# Binding a helix and its neighbouring loops in a Bradymonadales dioxygenase-domain protein

A site that mixes hydrophobic side chains, charges and exposed backbone asks a binder to bury nonpolar surface without stranding polar groups. The intradiol ring-cleavage dioxygenase domain-containing protein from Bradymonadales poses this problem where its N-terminal helix meets a cluster of loops. All structures and binding outcomes described here are computed predictions, and none has been measured.

The target sequence is: MSDHPDSRRRFLKWLGLAPGALLLLEAGCADSASNGASRDASSGDTSAGDTGADTSSPDASPSDTGAPDTALADAGADAGACEPTGSDVEGPFHLDGAPQRTVLADADEPGERIVIEGTVLGPDCRTPVAQANLDVWHADVEGNYHDDRTEYRLRGQVQTDAQGRYRFETIMPGRYPLGGSTRPAHIHFIVTKPGFVPLTTQLYFAGDPFLSPNDPCGSGCNSGDPTLIIDLEPGQGDISQQGRFDIVLRRS

The starting minibinder, of 87 residues, is: LKGLSKKELKEEFAKYLKEAFKKMPEDDLKKLRDKFFAGEMDEEGQALLRAAIAEMLKDPMGKEVFEYALDNLTFNQLKQAIYEAFN

Predicted complex (target, then binder):
């Protein structure tokens, strides 16, 4: 038996088709498989925002026009340029149910080992947000996403501690060609805590040649937002690089 | 088609689907793209994508590429090809 029958069935189901309904597409018949076009298959608040980037984040901080005081690395001493972390699109590859863990890549996972850490903060950029959940996923070193619901390869959920801190180890995500160009390397996040607006976003890395305006994702993505771009530093031991991604939530 | 690598097969699928996307009204294509990138393929998004695939299948080679891709790519690779077809 072929190892791909599940992929064909999953794809047709994802299109809202019953198994074997492919002929309906060929004939141009508009008779959707009335049982198979289930709204339940597309149900889920996994993507509550239509497209965070498409709803255009001017709502996020339009009053902050021209106020990026990121030139000061210790701006926390002044607290004058507090910005909520920008949103970005979820994309098509999120899976629910990833395990709670801080190491997302098995020891034999190909790629360069990295650590990402940071603090989740409330809108004042000072008050830590304890017990926030970070749902994290990314592509492998070749730019491929994995959808194995038993291993959850390169996926995990991480919670902040009492001081709002989180840390996880993984590998540097690969890049995938898109539309004659390549998307920048990125890590997906969904950050949640009761009392705060859920944040769906993507983390990017400074110096990536495919950041906006070169990101082929276009208006759907936000890889030019400085709140989403971090520097990487040399790591220690078997960690090649490490970075700090502080996350500022909005209160709901 | 049997001589194609997985990468080349994704590119062929994306090529034929992109041609079908060009025939969609601009507002429908933008709506489909936004739903796909958001991960929100509800009934409306599914119907738009089915219509694009139906258009792709009118080309006999597009049909052969589609059927071969269904049998030779994983579910995520199929979605990666659709992702590429938007650009």
């Amino acid at each position: 038996m072929s190892d791909h029958p599940d992929s064909r069935r999953r794809f047709l189901k994802w299109l809202g088709l019953a198994p074997g309904a492919l002929l309906l597409l060929e004939a141009g018949c508009a008779d959707s498989a009335s049982n198979g076009a289930s709204r339940d298959a597309s149900s889920g608040d996994t993507s509550a925002g239509d497209t965070g980037a498409d709803t255009s984040s001017p709502d996020a901080s339009p009053s902050d026009t021209g106020a990026p005081d990121t030139a000061l690395a210790d701006a926390g001493a002044d607290a004058g340029a507090c910005e909520p972390t920008g949103s970005d699109v979820e994309g098509p590859f999120h899976l629910d149910g990833a395990p709670q863990r801080t190491v997302l890549a098995d020891a034999d996972e190909p790629g360069e080992r990295i650590v990402i850490e940071g603090t989740v903060l409330g809108p004042d950029c000072r008050t830590p947000v304890a017990q926030a959940n970070l749902d994290v996923w990314h592509a492998d070193v070749e730019g491929n996403y994995h959808d194995d619901r038993t291993e959850y390869r390169l996926r995990g959920q991480v919670q902040t501690d009492a001081q709002g801190r989180y840390r996880f180890e993984t590998i540097m995500p690969g890049r995938y060609p898109l539309g004659g160009s390549t998307r920048p390397a990125h890590i997906h996040f969904i950050v949640t805590k009761p009392g705060f607006v859920p944040l769906t976003t993507q983390l990017y890395f400074a110096g990536d040649p495919f950041l906006s305006p070169n990101d082929p994702c276009g208006s759907g993505c936000n890889s030019g937002d400085p709140t989403l771009i971090i520097d990487l530093e040399p790591g220690q031991g078997d960690i090649s690089q490490q970075g700090r991604f502080d996350i500022v939530l909005r209160r709901s | 088609l049997k001589g194609l690598s997985k990468k080349e097969l994704k590119e062929e699928f994306a090529k034929y689907l992109k041609e079908a996307f060009k025939k969609m009204p601009e507002d429908d294509l933008k709506k489909l793209r936004d739903k796909f990138f958001a991960g929100e393929m509800d009934e409306e998004g599914q119907a738009l994508l089915r219509a694009a695939i139906a258009e792709m299948l009118k080309d006999p080679m597009g049909k052969e590429v589609f059927e071969y891709a269904l049998d030779n790519l994983t579910f995520n690779q199929l979605k990666q090809a659709i992702y590429e077809a938007f650009n």

Binder helices 3, 4 and 5 gather around Phe11, Trp14 and Leu15 of the target, while helices 2 and 5 reach its loops. Each mutant is made from, and compared with, the current lead, which is initially the starting design. Substitutions always refer to the binder.

## Helices 5 and 2 of the binder

Set against the starting design, Glu84→Thr is predicted to be equivalent. In helix 5, the glutamate only grazes target Tyr176, Leu178 and Gly179. Threonine forms a hydrogen bond to Tyr176 as the binder settles differently, but such a bond may do little more than replace one to water.

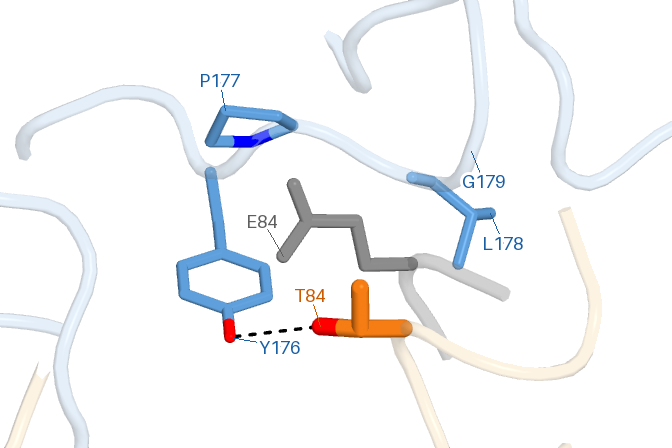
Glu84→Thr, with the old side chain in gray, the new in orange, and target Tyr176, Pro177, Leu178 and Gly179 in blue. These views use one predicted model apiece and draw its polar contacts as dashes; a bond that most other predictions lack is treated as absent in the text.

Predicted binding after Leu57→Glu + Phe75→Tyr + Asn87→His is on par with that of the current lead. Position 57 gives up target Leu25 and Glu26, and His87 retains Leu178 but not Gly179. Tyr75 preserves the phenylalanine's contacts and adds a backbone-mediated hydrogen bond to target Asp147. The binder moves and loses its Lys63 salt bridge to target Glu26, so gains and losses may cancel.

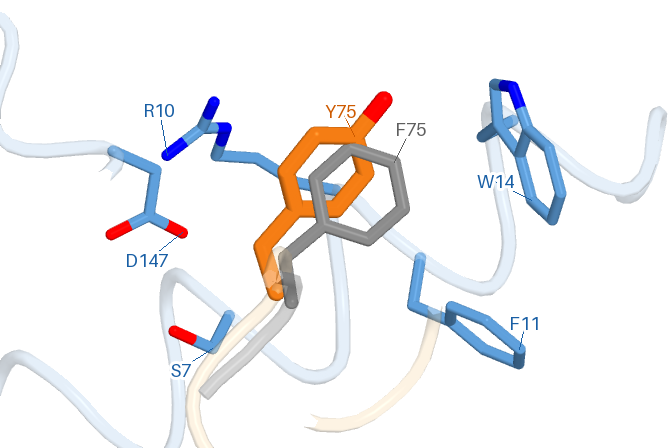
Phe75→Tyr beside target Ser7, Arg10, Phe11, Trp14 and Asp147.

The modelled affinity conferred by Phe37→Trp roughly equals that of the current lead. This helix 2 position keeps its backbone hydrogen bond with target Gly91 and its contact with Cys217. The larger ring also reaches target Leu178, to no evident benefit.

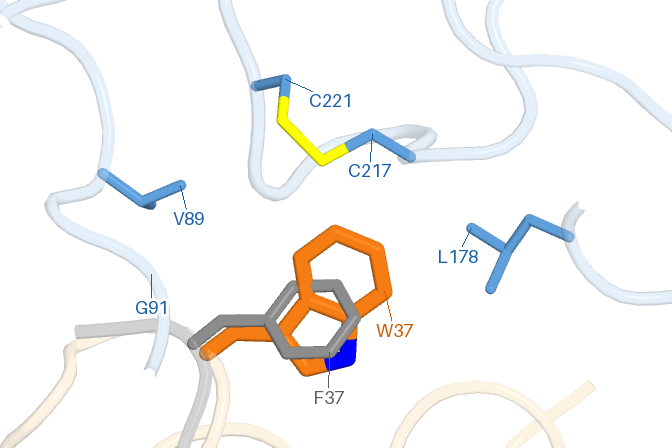
Phe37→Trp among target Val89, Gly91, Leu178 and Cys217.

By the model's reckoning, the Arg33→Gln mutant is about as good a binder as the current lead. Arginine reaches from helix 2 to hydrogen-bond with the backbone of target Cys217, whereas the shorter glutamine finds no lasting partner. That bond appears dispensable.

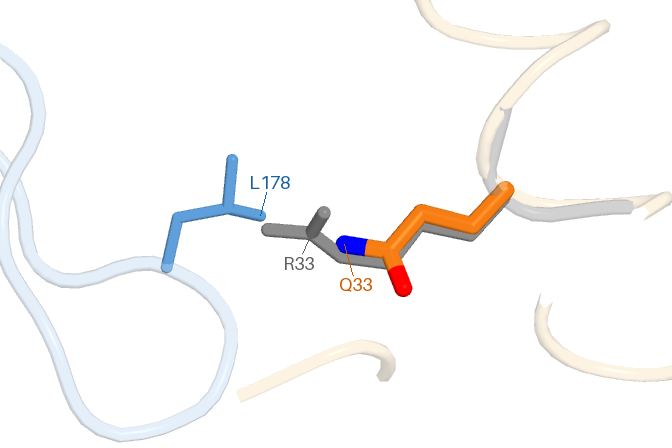
Arg33→Gln near target Leu178, with the old binder superimposed on the new pose.

Should Leu78→Pro be adopted, the target is expected to be held about equally tightly. Both residues lie against target Phe11, although binder Ile53 loses its contact with that ring and Asn87 parts from target Leu178. Proline usually strains a helix, and its place near the start of helix 5 may limit the cost.

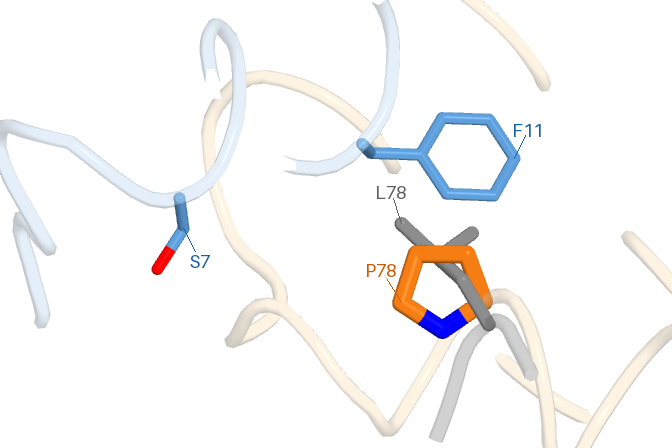
Leu78→Pro next to target Ser7 and Phe11.

## The target's N-terminal helix and its surroundings

When binding is computed for Phe66→Arg + Leu73→Phe + Glu84→Lys, the result is parity with the current lead. Position 66 in helix 4 surrenders its packing against target Phe11 and Leu22, while Phe73 in the following loop now meets Phe11, perhaps in compensation. Lys84 makes no persistent contact. The binder repositions, and its Glu43 pairs with target Lys13.

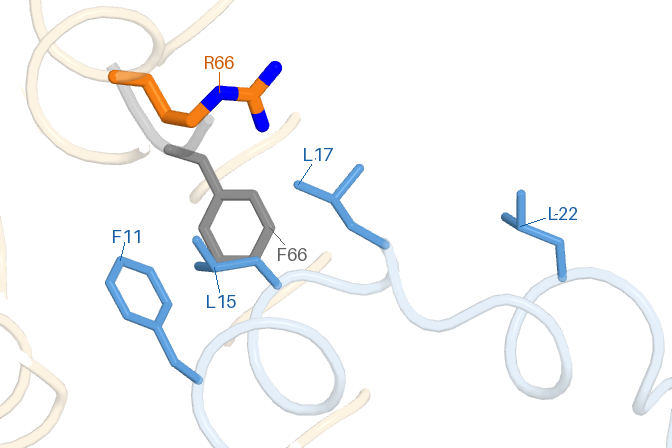
Phe66→Arg with target Phe11, Leu15, Leu17 and Leu22.

Compared with the current lead, Lys30→Arg + Ala38→Leu + Leu78→Pro is predicted to bind worse. Position 30 stays clear of the target, Leu38 gains contact with target Val89, and Pro78 remains against Phe11. Since the proline alone is tolerated, the other substitutions or the combination are implicated. Bulk at position 38 might cause the accompanying displacement of the binder, but no mutant isolates it.

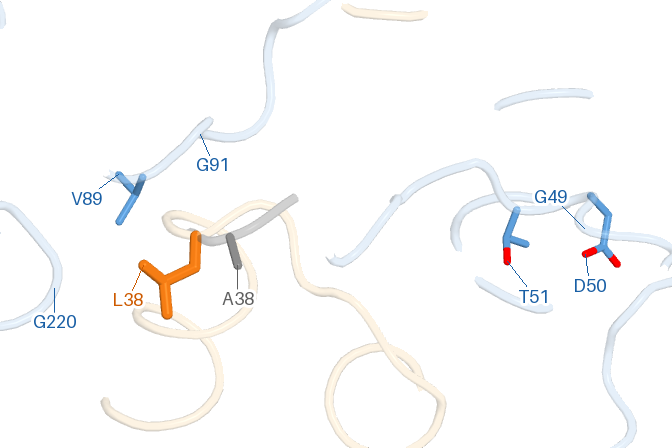
Ala38→Leu near target Asp50, Val89, Gly91 and Gly220.

Binding after Phe75→Glu is predicted to be better than that of the current lead. At the start of helix 5, the phenylalanine rests against target Ser7, Arg10, Phe11 and Trp14. Glutamate relinquishes Trp14 but forms a salt bridge with Arg10 and a backbone-mediated hydrogen bond to target Asp147. Pairing with the arginine plausibly outweighs repulsion from the aspartate, and the substitution is carried forward.

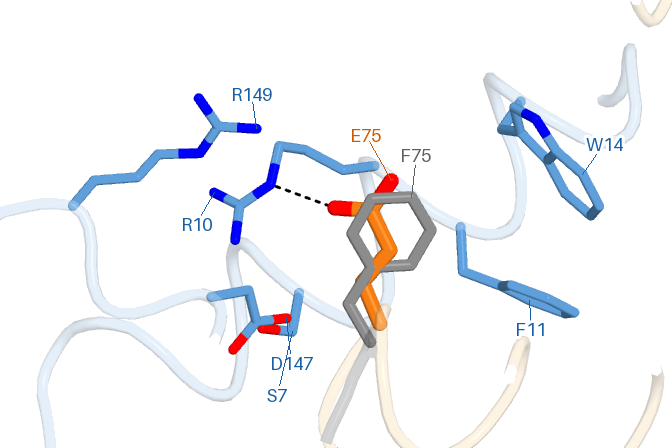
Phe75→Glu among target Ser7, Arg10, Phe11, Trp14 and Asp147.

The predicted affinity with Leu78→Lys approximately matches that of the current lead, which now carries Glu75. Lysine maintains the contact with target Phe11, presumably through its methylene groups, and adds a hydrogen bond to Ser7. Losses elsewhere, including binder Leu70 against target Leu12, may offset this.

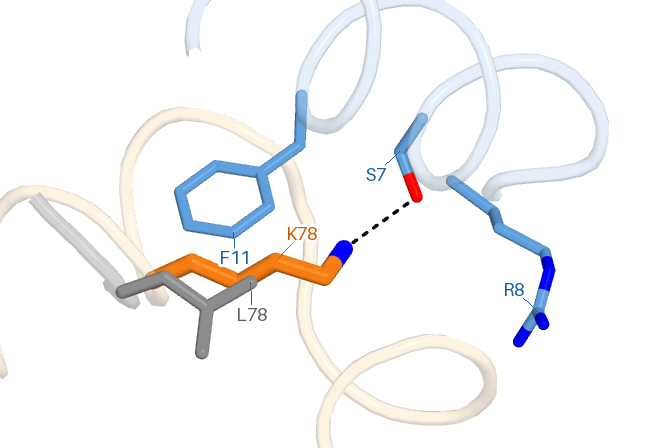
Leu78→Lys beside target Ser7, Arg8 and Phe11.

## The target's loops and the adjoining charged patch

The model rates Arg33→Lys + Gln80→Met + Tyr83→Ala a stronger binder than the current lead. Position 33 loses a hydrogen bond, in this background to the backbone of target Pro216. In helix 5, Met80 keeps target Phe93 and trades Gly143 and Asn144 for Tyr176, while Ala83 largely vacates the tyrosine's place against Pro92, Phe93 and Leu178. Flexible, nonpolar methionine may suit its aromatic neighbours, but credit cannot be apportioned, and all three substitutions are retained.

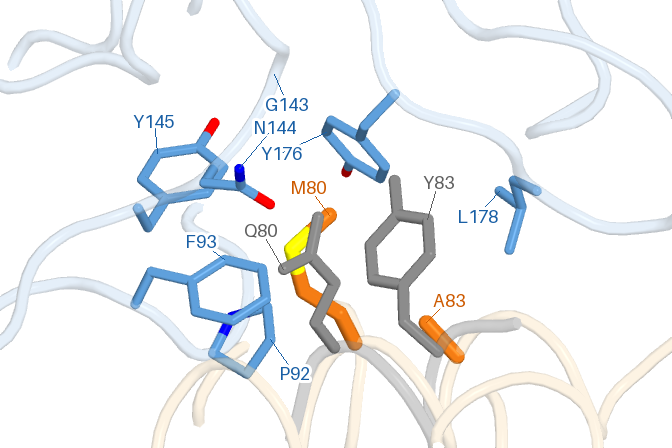
Gln80→Met + Tyr83→Ala with target Pro92, Phe93, Asn144, Tyr176 and Leu178.

If Phe37→His is adopted, the target is expected to be held more weakly. The backbone hydrogen bond with target Gly91 survives, but the contact that phenylalanine now makes with Leu178 disappears, as does the bond from binder Asn76 to target Tyr145. The smaller, more polar ring is probably a poor partner for leucine.

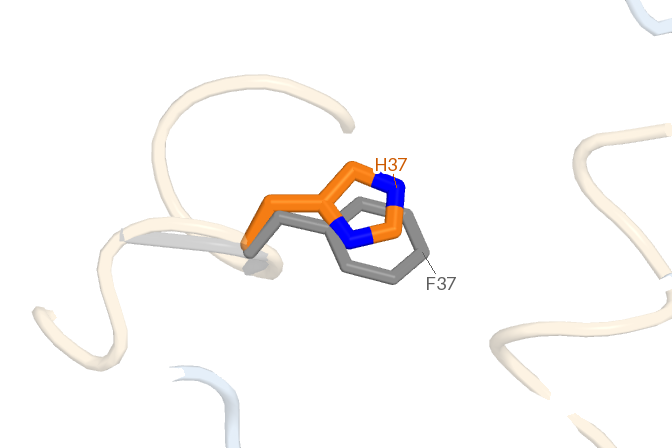
Phe37→His, with the old binder overlaid on the new pose and no target residue near enough to draw.

For Glu75→Asp, computed binding shows a loss relative to the current lead. Aspartate still touches target Ser7 and Phe11, but the salt bridge to Arg10 is gone and the binder sits differently. One methylene shorter, it seems to bear the repulsion from target Asp147 without the compensating attraction, suggesting that reach matters as well as charge.

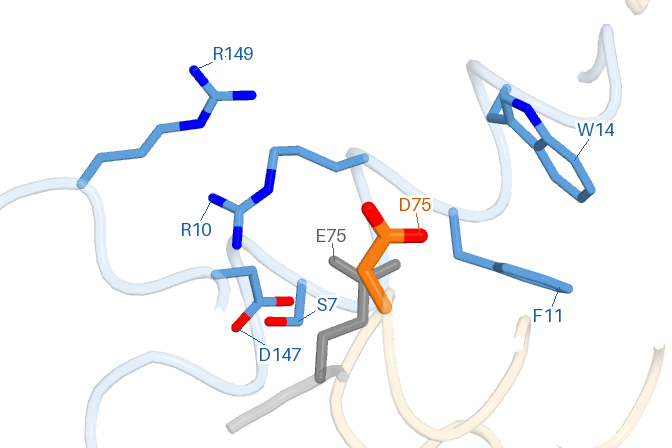
Glu75→Asp near target Ser7, Arg10, Phe11 and Asp147.

Against the current lead, Phe37→Val is predicted to bind far better. Valine contacts target Cys217 as well as Leu178, and the backbone hydrogen bond with Gly91 passes to binder Ala38, which also meets target Val89. Farther away, binder Thr74 gains a hydrogen bond to target Asp147. A compact, β-branched side chain may let helix 2 seat more snugly against the loops. This mutant becomes the current lead.

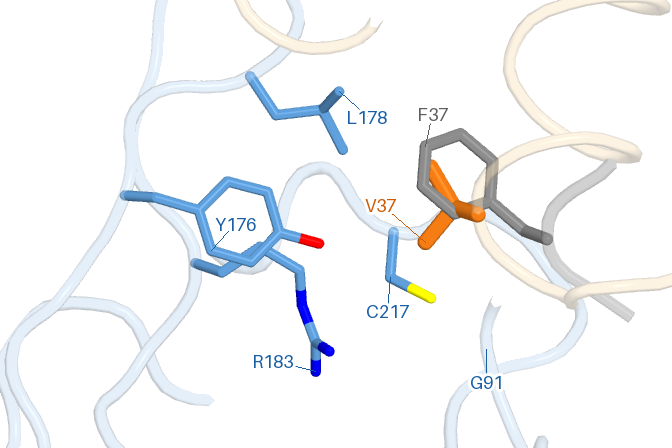
Phe37→Val among target Gly91, Tyr176, Leu178, Arg183 and Cys217.

## Helix 4 and the edges of the interface

Modelled binding after Leu70→Val + Leu73→Glu + Thr74→Arg is level with that of the current lead. Val70 keeps target Arg8 and Phe11 but loses Leu12, and Glu73 makes a backbone-mediated hydrogen bond to target His4. Arg74 replaces the threonine's hydrogen bond with salt bridges to target Asp3 and Asp147, yet also approaches the positive Arg10. Repulsion and reduced packing may cancel the new ion pairs.

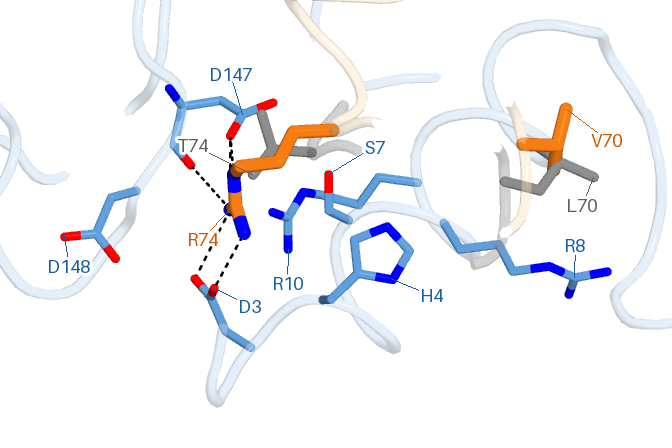
Leu70→Val + Thr74→Arg with target Asp3, His4, Arg8, Arg10 and Asp147.

The predicted affinity conferred by Val37→Leu trails that of the current lead. Leucine touches the same target residues, Leu178 and Cys217, but the Gly91 backbone bond returns to position 37, and binder Ala38 lets go of both Gly91 and Val89. Hydrophobicity alone therefore seems insufficient, since the longer side chain may hold its neighbour away from the loop.

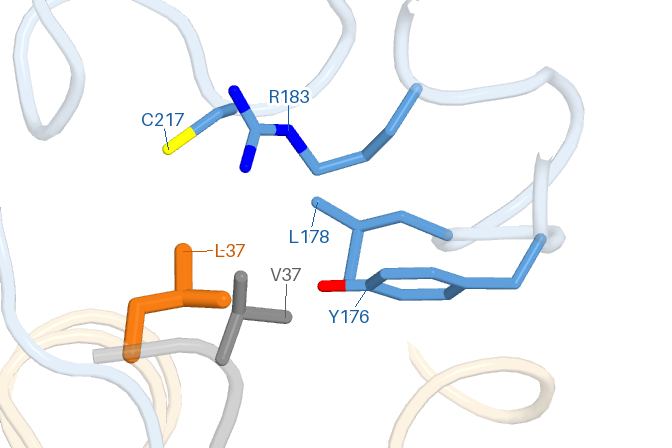
Val37→Leu beside target Tyr176, Leu178, Arg183 and Cys217.

In the model's estimation, the Asn87→Thr mutant binds about as well as the current lead. The terminal asparagine lies against target Pro177 and Leu178 and hydrogen-bonds to the backbone from Leu178 to Gly180, whereas threonine merely brushes Gly179. New backbone bonds, from binder Ala83 to target Gly179 and from binder Val37 to target Gly91, may make up the difference.

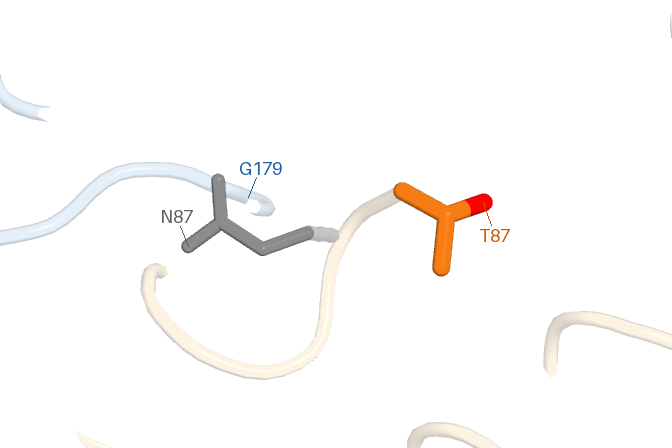
Asn87→Thr near target Gly179, with the old binder superimposed on the new pose.

Were Ala83→Met adopted, the predicted hold on the target would be essentially unchanged. Alanine scarcely reaches the loops, while methionine nestles against target Pro92, Phe93, Tyr176 and Leu178. The contacts do not explain why this added packing brings no gain.

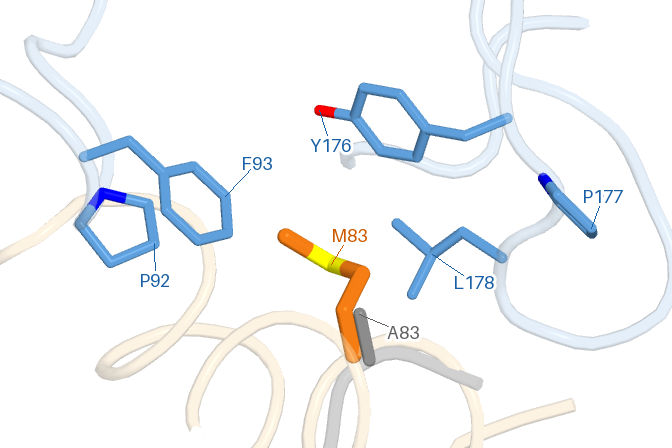
Ala83→Met among target Pro92, Phe93, Tyr176 and Leu178.

Binding computed for Leu70→Ile comes out at parity with the current lead. From helix 4, the isomer still meets target Arg8 and Phe11 but no longer Leu12. Together with the mutant containing Val70, this suggests that the Leu12 contact contributes little.

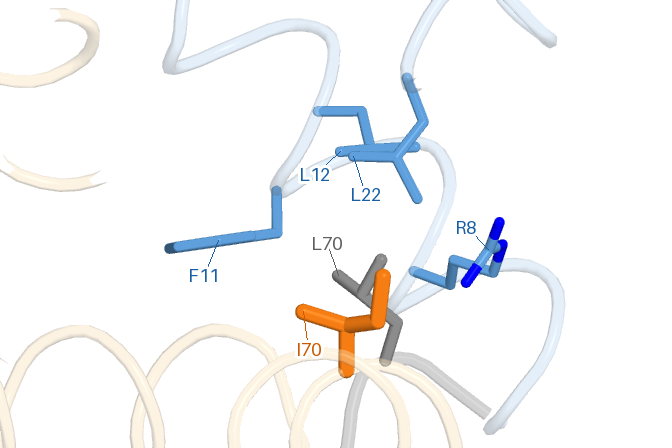
Leu70→Ile with target Arg8, Phe11, Leu12 and Leu22.

## The interface as a whole

The best design overall carries Arg33→Lys + Phe37→Val + Phe75→Glu + Gln80→Met + Tyr83→Ala. It is predicted to bind far better than the starting design, and its interface is modelled with confidence.

Its sequence is: LKGLSKKELKEEFAKYLKEAFKKMPEDDLKKLKDKFVAGEMDEEGQALLRAAIAEMLKDPMGKEVFEYALDNLTENQLKMAIAEAFN

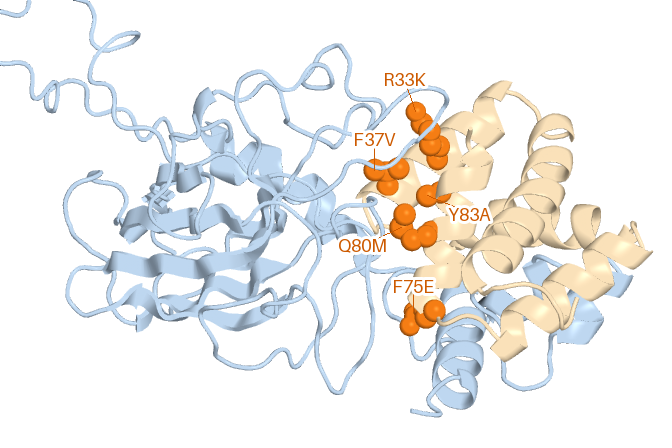
The final complex, with the target in pale blue, the binder in pale orange and side chains that differ from the start as orange spheres.

The favored designs cover target Phe11, Trp14 and Leu15 with a nonpolar surface that includes binder Phe36, Met41, Leu49, Ile53 and Ile82, although these positions are not varied here. The clearest predicted preferences lie beside that core. At binder position 37, the predictions favor a small, β-branched hydrophobic residue that meets target Leu178 and Cys217 while leaving Ala38 free to engage the Gly91 backbone. At position 75, they favor glutamate, which is long enough to pair with target Arg10. Met80, against target Phe93 and Tyr176, is favored as part of a set with Lys33 and Ala83.

Binder positions 70, 78, 83, 84 and 87 tolerate the single substitutions tried, and added contacts there bring no predicted gain. The predictions argue against histidine or leucine at position 37, aspartate at 75 and, less certainly, bulk at 38. On this target they favor side chains whose shape and reach match the local surface over those that simply touch more of it.